# Fitting an antibody Fv to a SUKH superfamily protein

An asparagine in a target loop is the landmark of this site, with side chains from both antibody chains converging on it. Acidic loop residues surround it, and a helix runs alongside. The target is a SUKH superfamily protein from Streptomycetaceae. All structures here are computer models, and every effect on binding is predicted from them rather than measured.

Target sequence: MSETIEQLSRVLPSSTPGGSKDWASAARKMGIELPRDYREFVDTLGGGYIDGYLYVMEPDCPFEASDLVGFAEERAEALEYLWSSSEDKPGELADAGDRLIAFAMSDNGETAYWLAKAGQAPDEWTIMVNEARGEWWEHYDLSFGQFLLSTLTGELRCEIFSDSFPASPHTFRSFADPSWDE

Starting Fv: VH: EVQLVESGGGVVQPGRSLRLSCAASGFTVSDYDMHWVRQAPGKGPEWVAVIEKDHGRKHSADSVKGRFTISRDNSFNTLYLQMNSLGPEDTAVYYCARGLPSTGRTSSRHALDFWGQGTLVTVSS VL: QSVLTQPPSVSGAPGQRVTISCTGSSSSSRSYGRIHWYQQLPGRAPKLLIFDNKKRPSGVPDRFSGSKSGTSASLAITGLQTEDEAYYYCQSLDTSIRELVFGGGTKVTVL

Backbone model:
């Protein structure tokens, strides 16, 4: 387990872990392998709801709306609709084969994506955040784990996210927690 | 305790402008997402616009984009809707409404937990 | 884009149970599948009745309940009373375009 994921485990309060996911199946459904730090986060802490604000999705989630595969597909379709009708693509998607792969969303629709440049190894993907609908994009030259840890510690301030995020003290509820009332 | 009171409605000719106000009491408008929702006679509600608590970001329905602008004045705890280039299709009762606050247990900020009484806008030639 | 479909009317006698369906497109599922319900009495503004599919705000009687399965949601009113005669609207968020969308409404008639 990477040092970044160990630090995240110390920063976020304990919740019910969901156990390991079938990452081979997830990669087949996504058509691409996912970063190691994300896989470690999900297998260790679980996907879940952070600070009453940010949902981090997981594959084969008991909640359809938080299932990584379906969420990423739906966001890609929504972006394509917006770009074909009323909004411009961010400049970071200039090259054929560049992709945005959504993995987290706030309670207001602000969405975090991996920027996967064509041919780039998953562990080298960086982060983009968008205001859900609109042309405000931010790009962070960080991995999933570095981005999440930096925002939770306050070392990085993502201006697109709510002024109330991160919270102090942090809260976390994994999707495996039986207390969900969905 | 929580109150929202709309004003500024009336009868206007097509192509004219109108500004609606919503006076809020019992809470601070900048702590909540604030919305305008309209309801044409005999029809269901139609969402018009939001000004978010975070950064004062604004979004509006495609049907009014470019014509209507939501704003707020935190000193007077008041929400506004500037409506330009009005047409007959804009005839409706206009409500201001408050977004439900988010908690660490739910993410329901797109539900509208309090509505004003509404103000009637009639666009008639 | 998003369309939330409701039956135009339902009716029941006092004391009976009525249900109102709300069926959404794929856009409704992108709002985390969450449906909100409003009651609108004649001449009044809508009032939040159910949020997040099944949660009741303070002051809403437990004879009002909500549920959701897949793309379809339901509002149930048990122990129907004459004051329940109203229009009922479902609402969700279209996450593609970040617009709130309402159903066309269901008139509940108490016989």
């Amino acid at each position: 387990m990477s040092e970044t994921i160990e630090q995240l485990s110390r920063v976020l309060p304990s919740s019910t872990p969901g156990g390991s996911k079938d990452w081979a199946s997830a990669a087949r459904k996504m058509g691409i392998e996912l970063p190691r730090d994300y896989r470690e986060f999900v297998d260790t802490l679980g996907g879940g709801y952070i600070d009453g604000y940010l949902y981090v999705m997981e594959p084969d989630c008991p909640f359809e709306a938080s299932d990584l595969v379906g969420f990423a597909e739906e966001r890609a379709e929504a972006l394509e609709y917006l770009w074909s009708s009323s909004e411009d693509k961010p400049g970071e998607l200039a090259d054929a084969g560049d992709r945005l792969i959504a993995f987290a969303m706030s309670d207001n629709g602000e969405t975090a994506y991996w920027l996967a440049k064509a041919g780039q190894a998953p562990d080298e993907w960086t982060i983009m955040v968008n205001e859900a609908r609109g042309e405000w994009w931010e790009h962070y030259d960080l991995s999933f784990g570095q981005f999440l840890l930096s925002t939770l510690t306050g070392e990085l301030r993502c201006e697109i996210f709510s002024d109330s995020f991160p919270a102090s003290p942090h809260t976390f509820r994994s999707f495996a927690d039986p207390s969900w009332d969905e | 305790e929580v109150q929202l009171v709309e004003s500024g409605g009336g009868v206007v000719q097509p192509g004219r402008s109108l500004r609606l106000s919503c006076a809020a009491s019992g809470f601070t408008v900048s702590d909540y997402d604030m919305h305008w929702v309209r309801q044409a006679p005999g029809k269901g509600p139609e969402w018009v616009a939001v000004i978010e608590k975070d950064h004062g970001r604004k979004h509006s329905a495609d049907s009014v984009k470019g014509r209507f602008t939501i704003s707020r004045d935190n000193s007077f705890n008041t929400l506004y809707l500037q409506m330009n280039s009005l047409g007959p299709e804009d005839t409706a009762v206009y409500y201001c409404a408050r977004g439900l606050p988010s908690t660490g247990r739910t993410s329901s900020r797109h539900a509208l937990d309090f509505w004003g009484q509404g103000t009637l806008v009639t666009v008639s030639s | 884009q998003s369309v939330l479909t409701q039956p135009p009317s339902v009716s029941g006698a006092p004391g009976q149970r009525v249900t109102i369906s709300c069926t959404g497109s794929s856009s409704s599922s992108r709002s985390y599948g969450r449906i909100h319900w409003y009651q609108q009495l004649p001449g009044r503004a809508p009032k939040l009745l159910i949020f997040d599919n099944k949660k009741r705000p303070s002051g809403v009687p437990d004879r009002f309940s909500g549920s959701k399965s897949g793309t379809s949601a339901s509002l149930a009113i048990t122990g129907l009373q004459t004051e329940d005669e109203a229009y009922y609207y479902c609402q969700s968020l279209d996450t593609s375009i970040r617009e709130l969308v309402f159903g066309g409404g269901t008139k509940v008639t108490v016989l």

Numbering is sequential along each chain, which makes that asparagine target N108. Antibody residues are marked VH or VL. Each step modifies the best design so far, and its changes are kept only where stated.

## CDR-H2 and the target backbone

What does VH H55N do, replacing a histidine that hydrogen-bonds to the backbone of target E159 and F161?

Result: Predicted binding is reduced. The asparagine only grazes target E159 and D163, probably because it is too short to reach the same backbone groups.

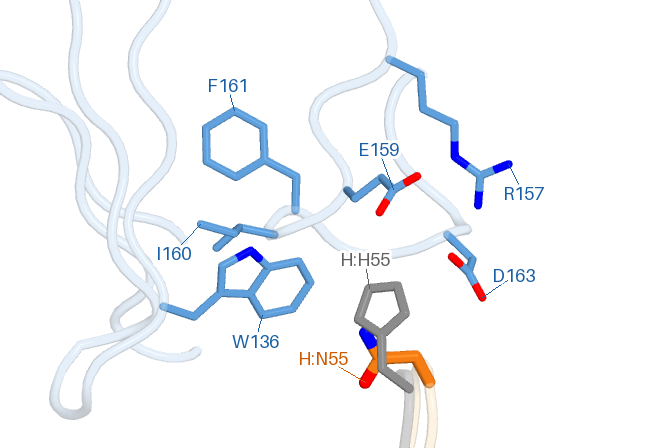
VH H55N near target E159, I160, F161 and D163, with the old side chain gray, the new one orange and target residues blue. The close-ups each come from a single predicted structure, whose polar contacts are dashed; only those that persist from model to model count as bonds in the text.

## CDR-H1, CDR-H3 and the VL loops

What follows from VH D33G + VL R34Y, where the aspartate lightly touches target N108 and the arginine brushes target E182?

Result: Predicted binding is much weaker. The variant cannot be placed reliably on the target, and such faint original contacts neither explain the loss nor single out a culprit.

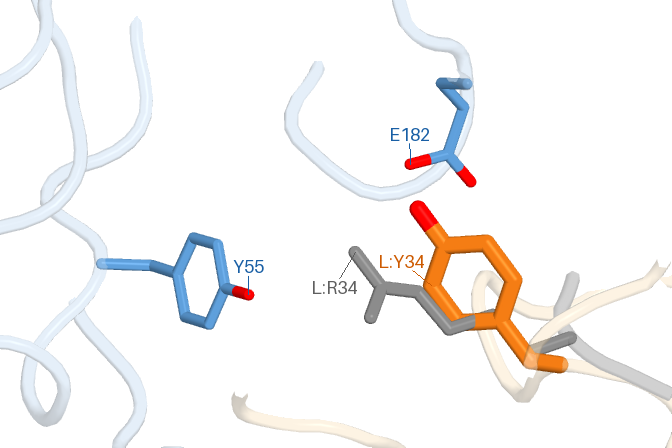
VL R34Y near target Y55 and E182, with the variant laid onto the earlier design's pose.

VL K54 forms a salt bridge with target D181, and VL I97 rests against target Y81, L82 and R133. How does VL K54R + VL I97P fare?

Result: Predicted affinity decreases, and the pose is uncertain. Arginine keeps the charge, whereas proline removes a branched hydrophobic side chain and constrains CDR-L3. Proline is the likelier cause, though it is not tested alone.

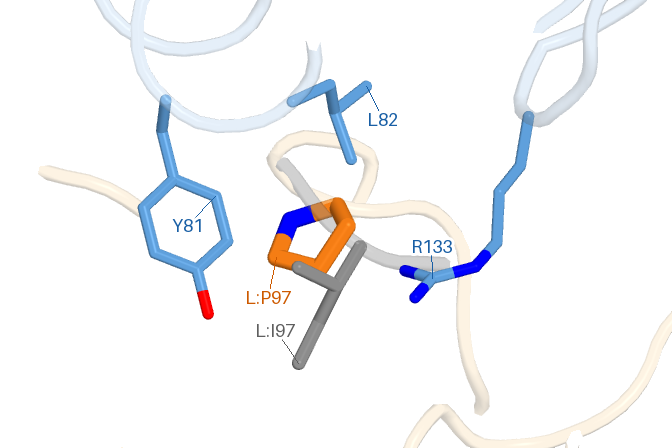
VL I97P beside target Y81, L82 and R133.

What about VH R109E + VL I97L, which changes that same isoleucine along with an arginine that pairs with target D107 and lies against N108?

Result: Predicted binding is greatly reduced, with no dependable pose. A glutamate facing target D107 would plausibly turn attraction into repulsion, although leucine's different branching may also matter.

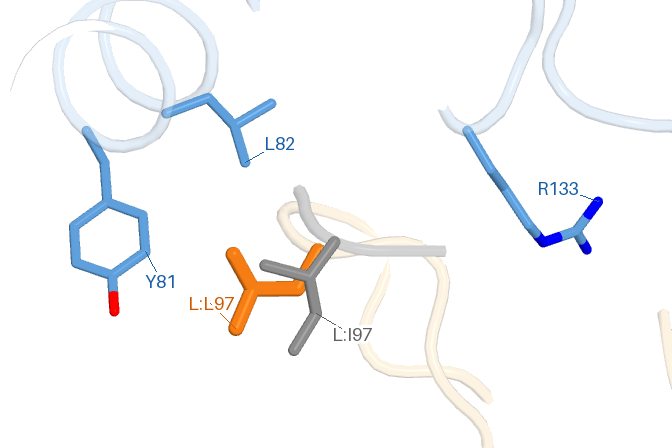
VL I97L beside target Y81, L82 and R133.

VL R30 leans on target E74. VL R98 hydrogen-bonds to target N108 and the E131 backbone, pairs with E110 and touches A132. What happens with VL R30H + VL R98L?

Result: The modelled interface deteriorates sharply, and no clear pose emerges. Leucine can make none of the polar bonds of the VL R98 side chain, a likely cost that cannot be separated from the effect of VL R30H.

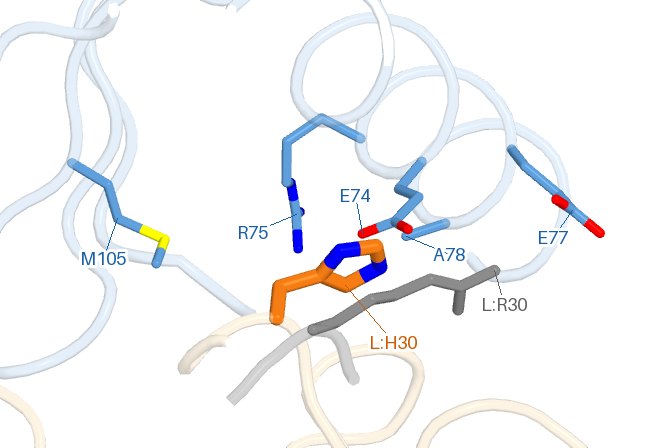
VL R30H near target E74, R75 and E77, with the variant laid onto the earlier design's pose.

In CDR-H3, VH T103 only skims target Y49 and G52. What is the effect of VH T103M?

Result: Predicted affinity decreases steeply, and the variant finds no convincing placement. The contacts do not account for this; perhaps the short, branched threonine supports the loop's shape.

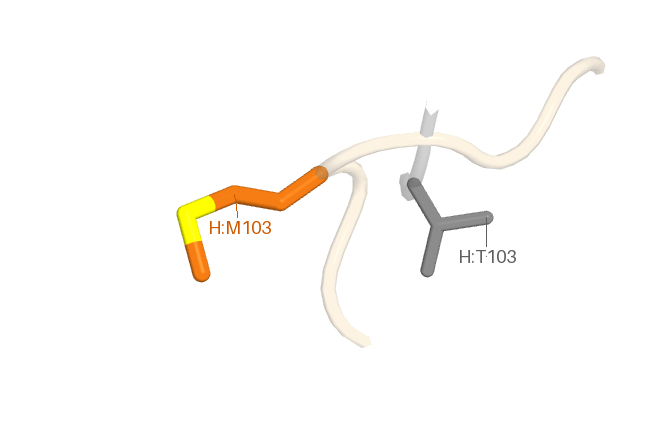
VH T103M, with no target residue close enough to be drawn.

## The target helix and the loops around N108

VL Y32 has no lasting target contact, while VL S96 sits against A78 in the target helix. What comes of VL Y32V + VL S96F?

Result: Predicted binding is much stronger, and both changes enter the best design so far. VL F96 spreads across target E77, A78 and Y81, and neighbouring VL T95 gains contact with target M105. VL V32 still has no stable partner. The small target alanine probably leaves room for a ring to lie along the helix and bury nonpolar surface, though this step does not isolate either change.

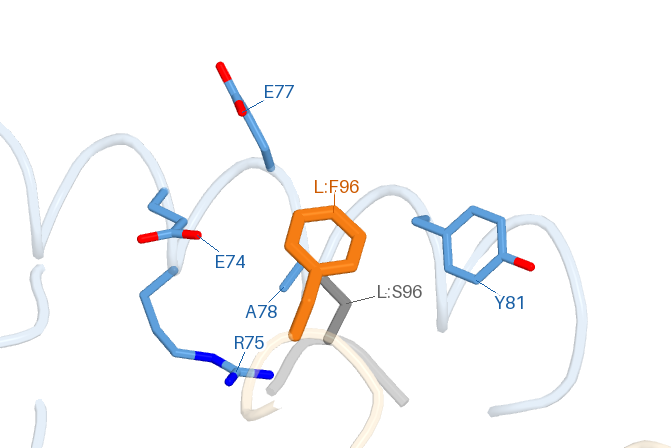
VL S96F beside target E77, A78 and Y81.

In this design, VH R109 and VL L93 both lie against target N108. How does the site respond to VH R109N + VL L93K?

Result: Predicted binding is weaker. VH N109 hydrogen-bonds to target N108 and VL K93 to its backbone, but VH E52 loses its own bond to that asparagine. The new bonds may not repay the cost of taking polar groups out of water.

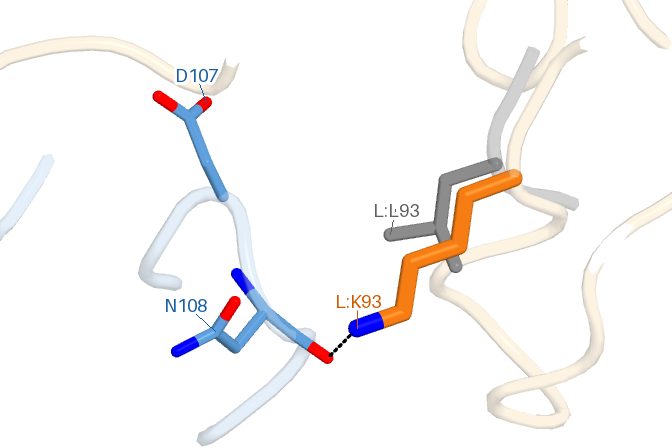
VL L93K beside target D107 and N108.

What does VH H59E bring, given that the histidine makes only glancing contact with target E131 and R133?

Result: The modelled interface deteriorates. The glutamate hardly reaches target R133, and VH D62 loses its salt bridge to that arginine. Extra negative charge may be unwelcome so near target E131.

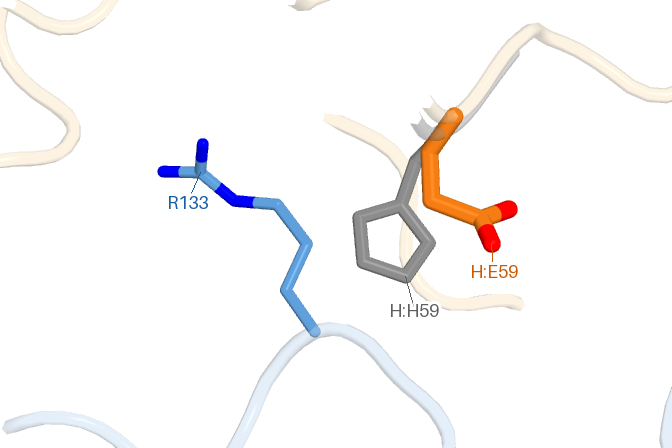
VH H59E near target R133, with the old binder laid onto the new pose.

VH H110 presses against target N108 and hydrogen-bonds to it. Where does VH H110K lead?

Result: Predicted affinity decreases. The lysine scarcely meets target N108, and VH R109 also stops resting on it. A compact ring probably holds a polar group in place here better than a flexible chain does.

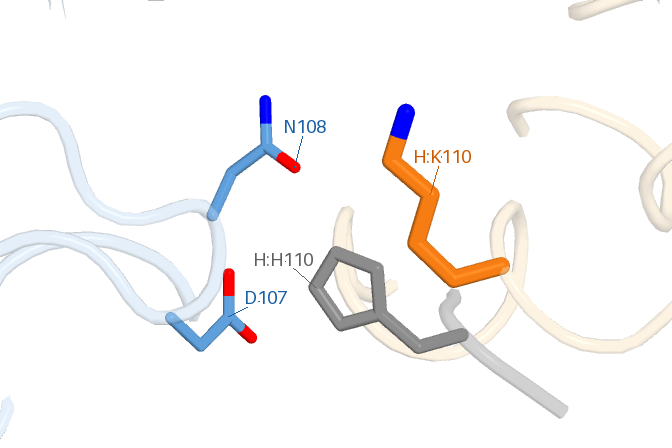
VH H110K beside target D107 and N108.

How does VL L93F fare, putting a ring in place of the leucine that touches target N108?

Result: Predicted binding is reduced. The phenylalanine keeps that contact, but VL F96 trades target E77 for F71 and E74, and VL I97 loses target Y81. The added bulk seems to disturb how CDR-L3 sits on the helix.

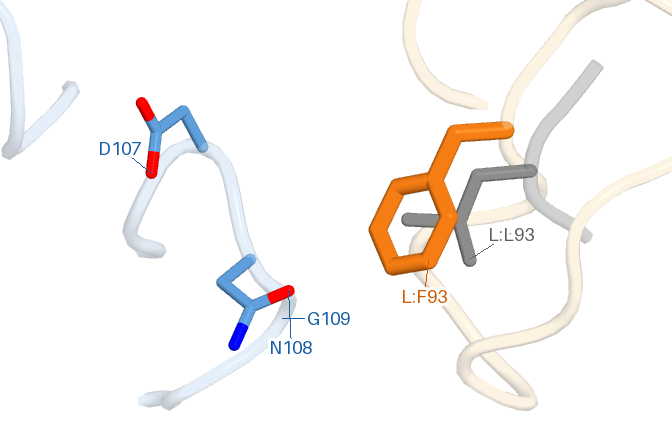
VL L93F beside target D107, N108 and G109.

VL F96 covers target E77, A78 and Y81. What happens when VL F96Y adds a hydroxyl?

Result: Predicted binding is essentially unchanged, and phenylalanine stays. The tyrosine lies on target E74, E77 and A78, suggesting that either ring suits the helix and the hydroxyl offers no net benefit.

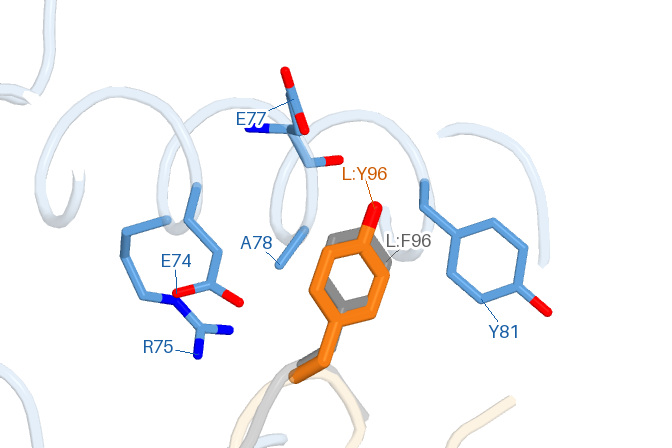
VL F96Y beside target E74, E77, A78 and Y81.

## CDR-L1, CDR-H3 and their neighbouring loops

VL R34 now hydrogen-bonds to target Y55. What does VL R34S do?

Result: The modelled interface improves, and the change is kept. The serine holds no target contact, but the pose shifts. VH E52 replaces VH D62 as the salt-bridge partner of target R133, and VH H55 gains a bond to the target F161 backbone. Removing a long side chain may let the Fv settle better, which would also fit the earlier loss in the pair containing bulky VL Y34.

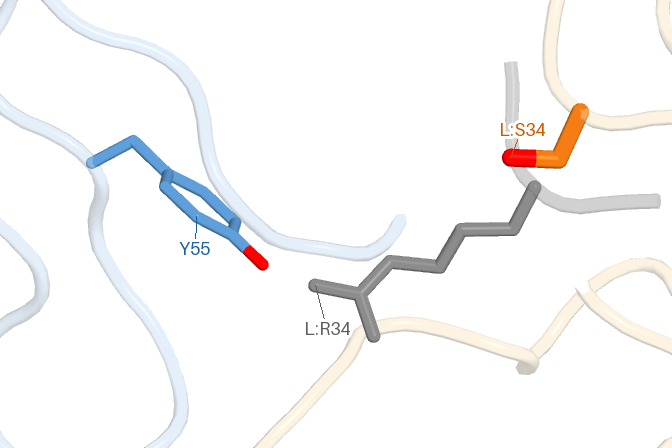
VL R34S near target Y55.

VH K53 just reaches target S162, and VH R105 just reaches target W180. What follows from VH K53E + VH R105W?

Result: Predicted binding is weaker. VH W105 lies against target R173 and bonds to it through its own backbone, while VH E53 finds no regular partner. The pose moves, undoing the recently gained bonds of VH E52 and VH H55, which may outweigh the new contact.

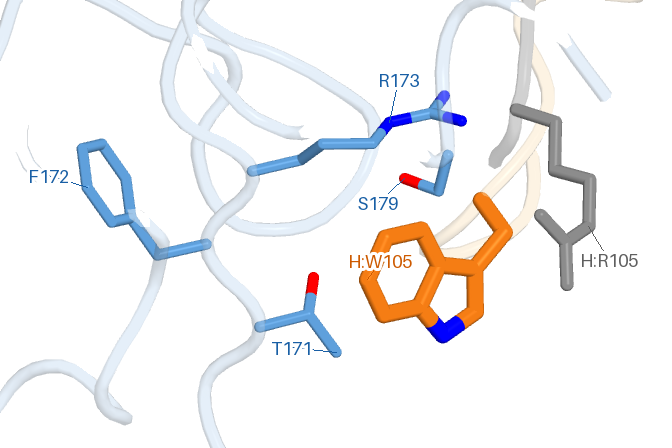
VH R105W near target T171, F172, R173 and S179.

And VH K53L + VL F96V, changing the same lysine and the ring that covers target E77, A78 and Y81 while its backbone bonds to R75?

Result: Predicted affinity decreases. VH L53 makes no consistent contact. VL V96 touches target A78, Y81 and L82 but gives up E77 and the bond to R75. This fits a preference for a broad ring, although the lost lysine may contribute.

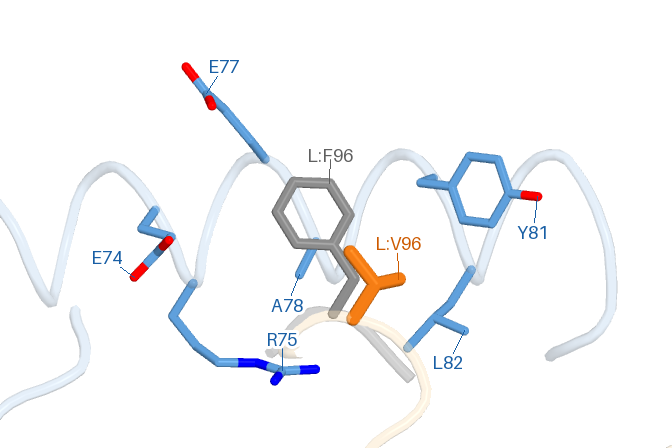
VL F96V beside target E77, A78, Y81 and L82.

VH T106 is in marginal contact with target Y55. What is the effect of VH T106I?

Result: The modelled interface deteriorates greatly. The isoleucine meets target Y53 and D107 and forms a backbone hydrogen bond with G52. However, the pose shifts, separating VH E52 from target R133 and VH H55 from target F161. The local gain apparently comes at the expense of the wider fit.

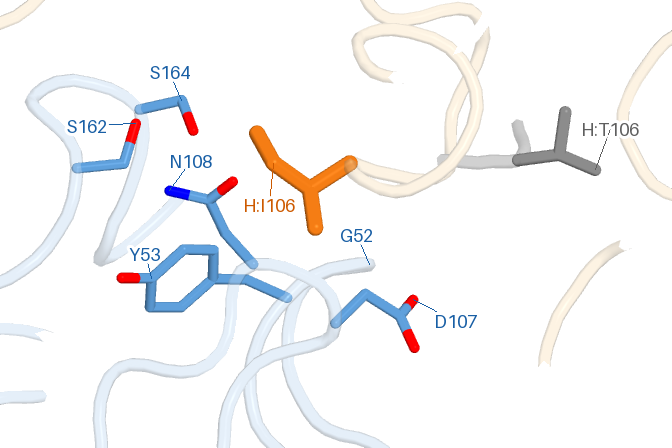
VH T106I near target G52, Y53 and D107, with the old binder laid onto the new pose.

VH S107 touches target D107 and hydrogen-bonds to its backbone, while VL V32 has no stable target partner. What comes of VH S107G + VL V32L?

Result: Predicted binding is improved, and both changes are kept. Neither new residue holds a target contact, yet VH R57 gains contact with target I160 and a bond to the E159 backbone, and VL R98 bonds to the target A132 backbone. The effect looks indirect: glycine may relax CDR-H3, or leucine may support CDR-L1.

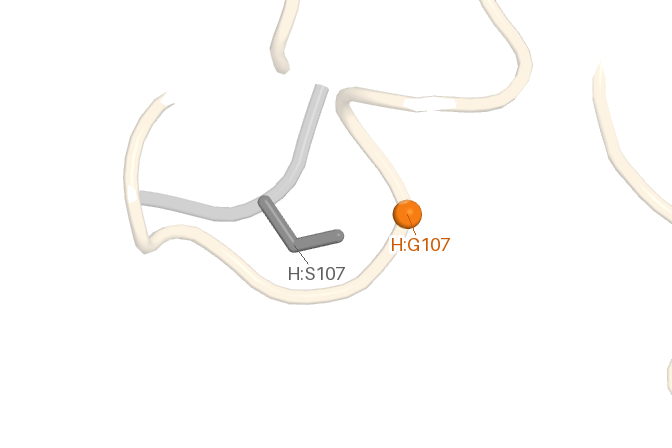
VH S107G, with the old binder laid onto the new pose and no target residue close enough to be drawn.

## The whole interface

The best design overall carries VH S107G + VL Y32L + VL R34S + VL S96F. Its predicted binding is much stronger than that of the starting Fv, and its interface is modelled with confidence.

Final Fv: VH: EVQLVESGGGVVQPGRSLRLSCAASGFTVSDYDMHWVRQAPGKGPEWVAVIEKDHGRKHSADSVKGRFTISRDNSFNTLYLQMNSLGPEDTAVYYCARGLPSTGRTGSRHALDFWGQGTLVTVSS VL: QSVLTQPPSVSGAPGQRVTISCTGSSSSSRSLGSIHWYQQLPGRAPKLLIFDNKKRPSGVPDRFSGSKSGTSASLAITGLQTEDEAYYYCQSLDTFIRELVFGGGTKVTVL

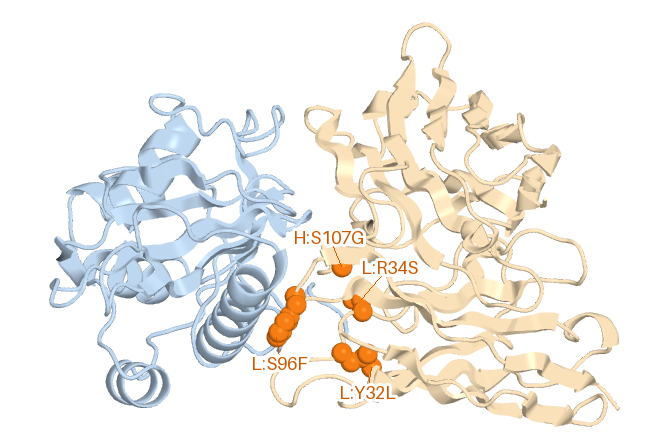
The final complex, with the target pale blue, the binder pale orange and side chains that differ from the start as orange spheres.

What does this target want from a binder? On the helix, the predictions favor an aromatic ring at VL 96 over target A78, with hydrophobic VL I97 against target Y81. Around target D107 and N108, they favor positive VH R109 and hydrogen-bonding VH E52, which also pairs with target R133. VH H55 and VH R57 supply polar groups that reach the target backbone from E159 to F161, and the long arginine VL R98 does likewise at target G109 and A132.

The predictions also favor a small residue at VL 34, glycine at VH 107 together with leucine at VL 32, and keeping VL L93 and VH H110. They argue against larger hydrophobic replacements for the threonines at VH 103 and VH 106, and against an acid at VH 59 or, less certainly, VH 109. An added local contact is no guarantee of stronger predicted binding, especially when it pulls the other loops off their partners.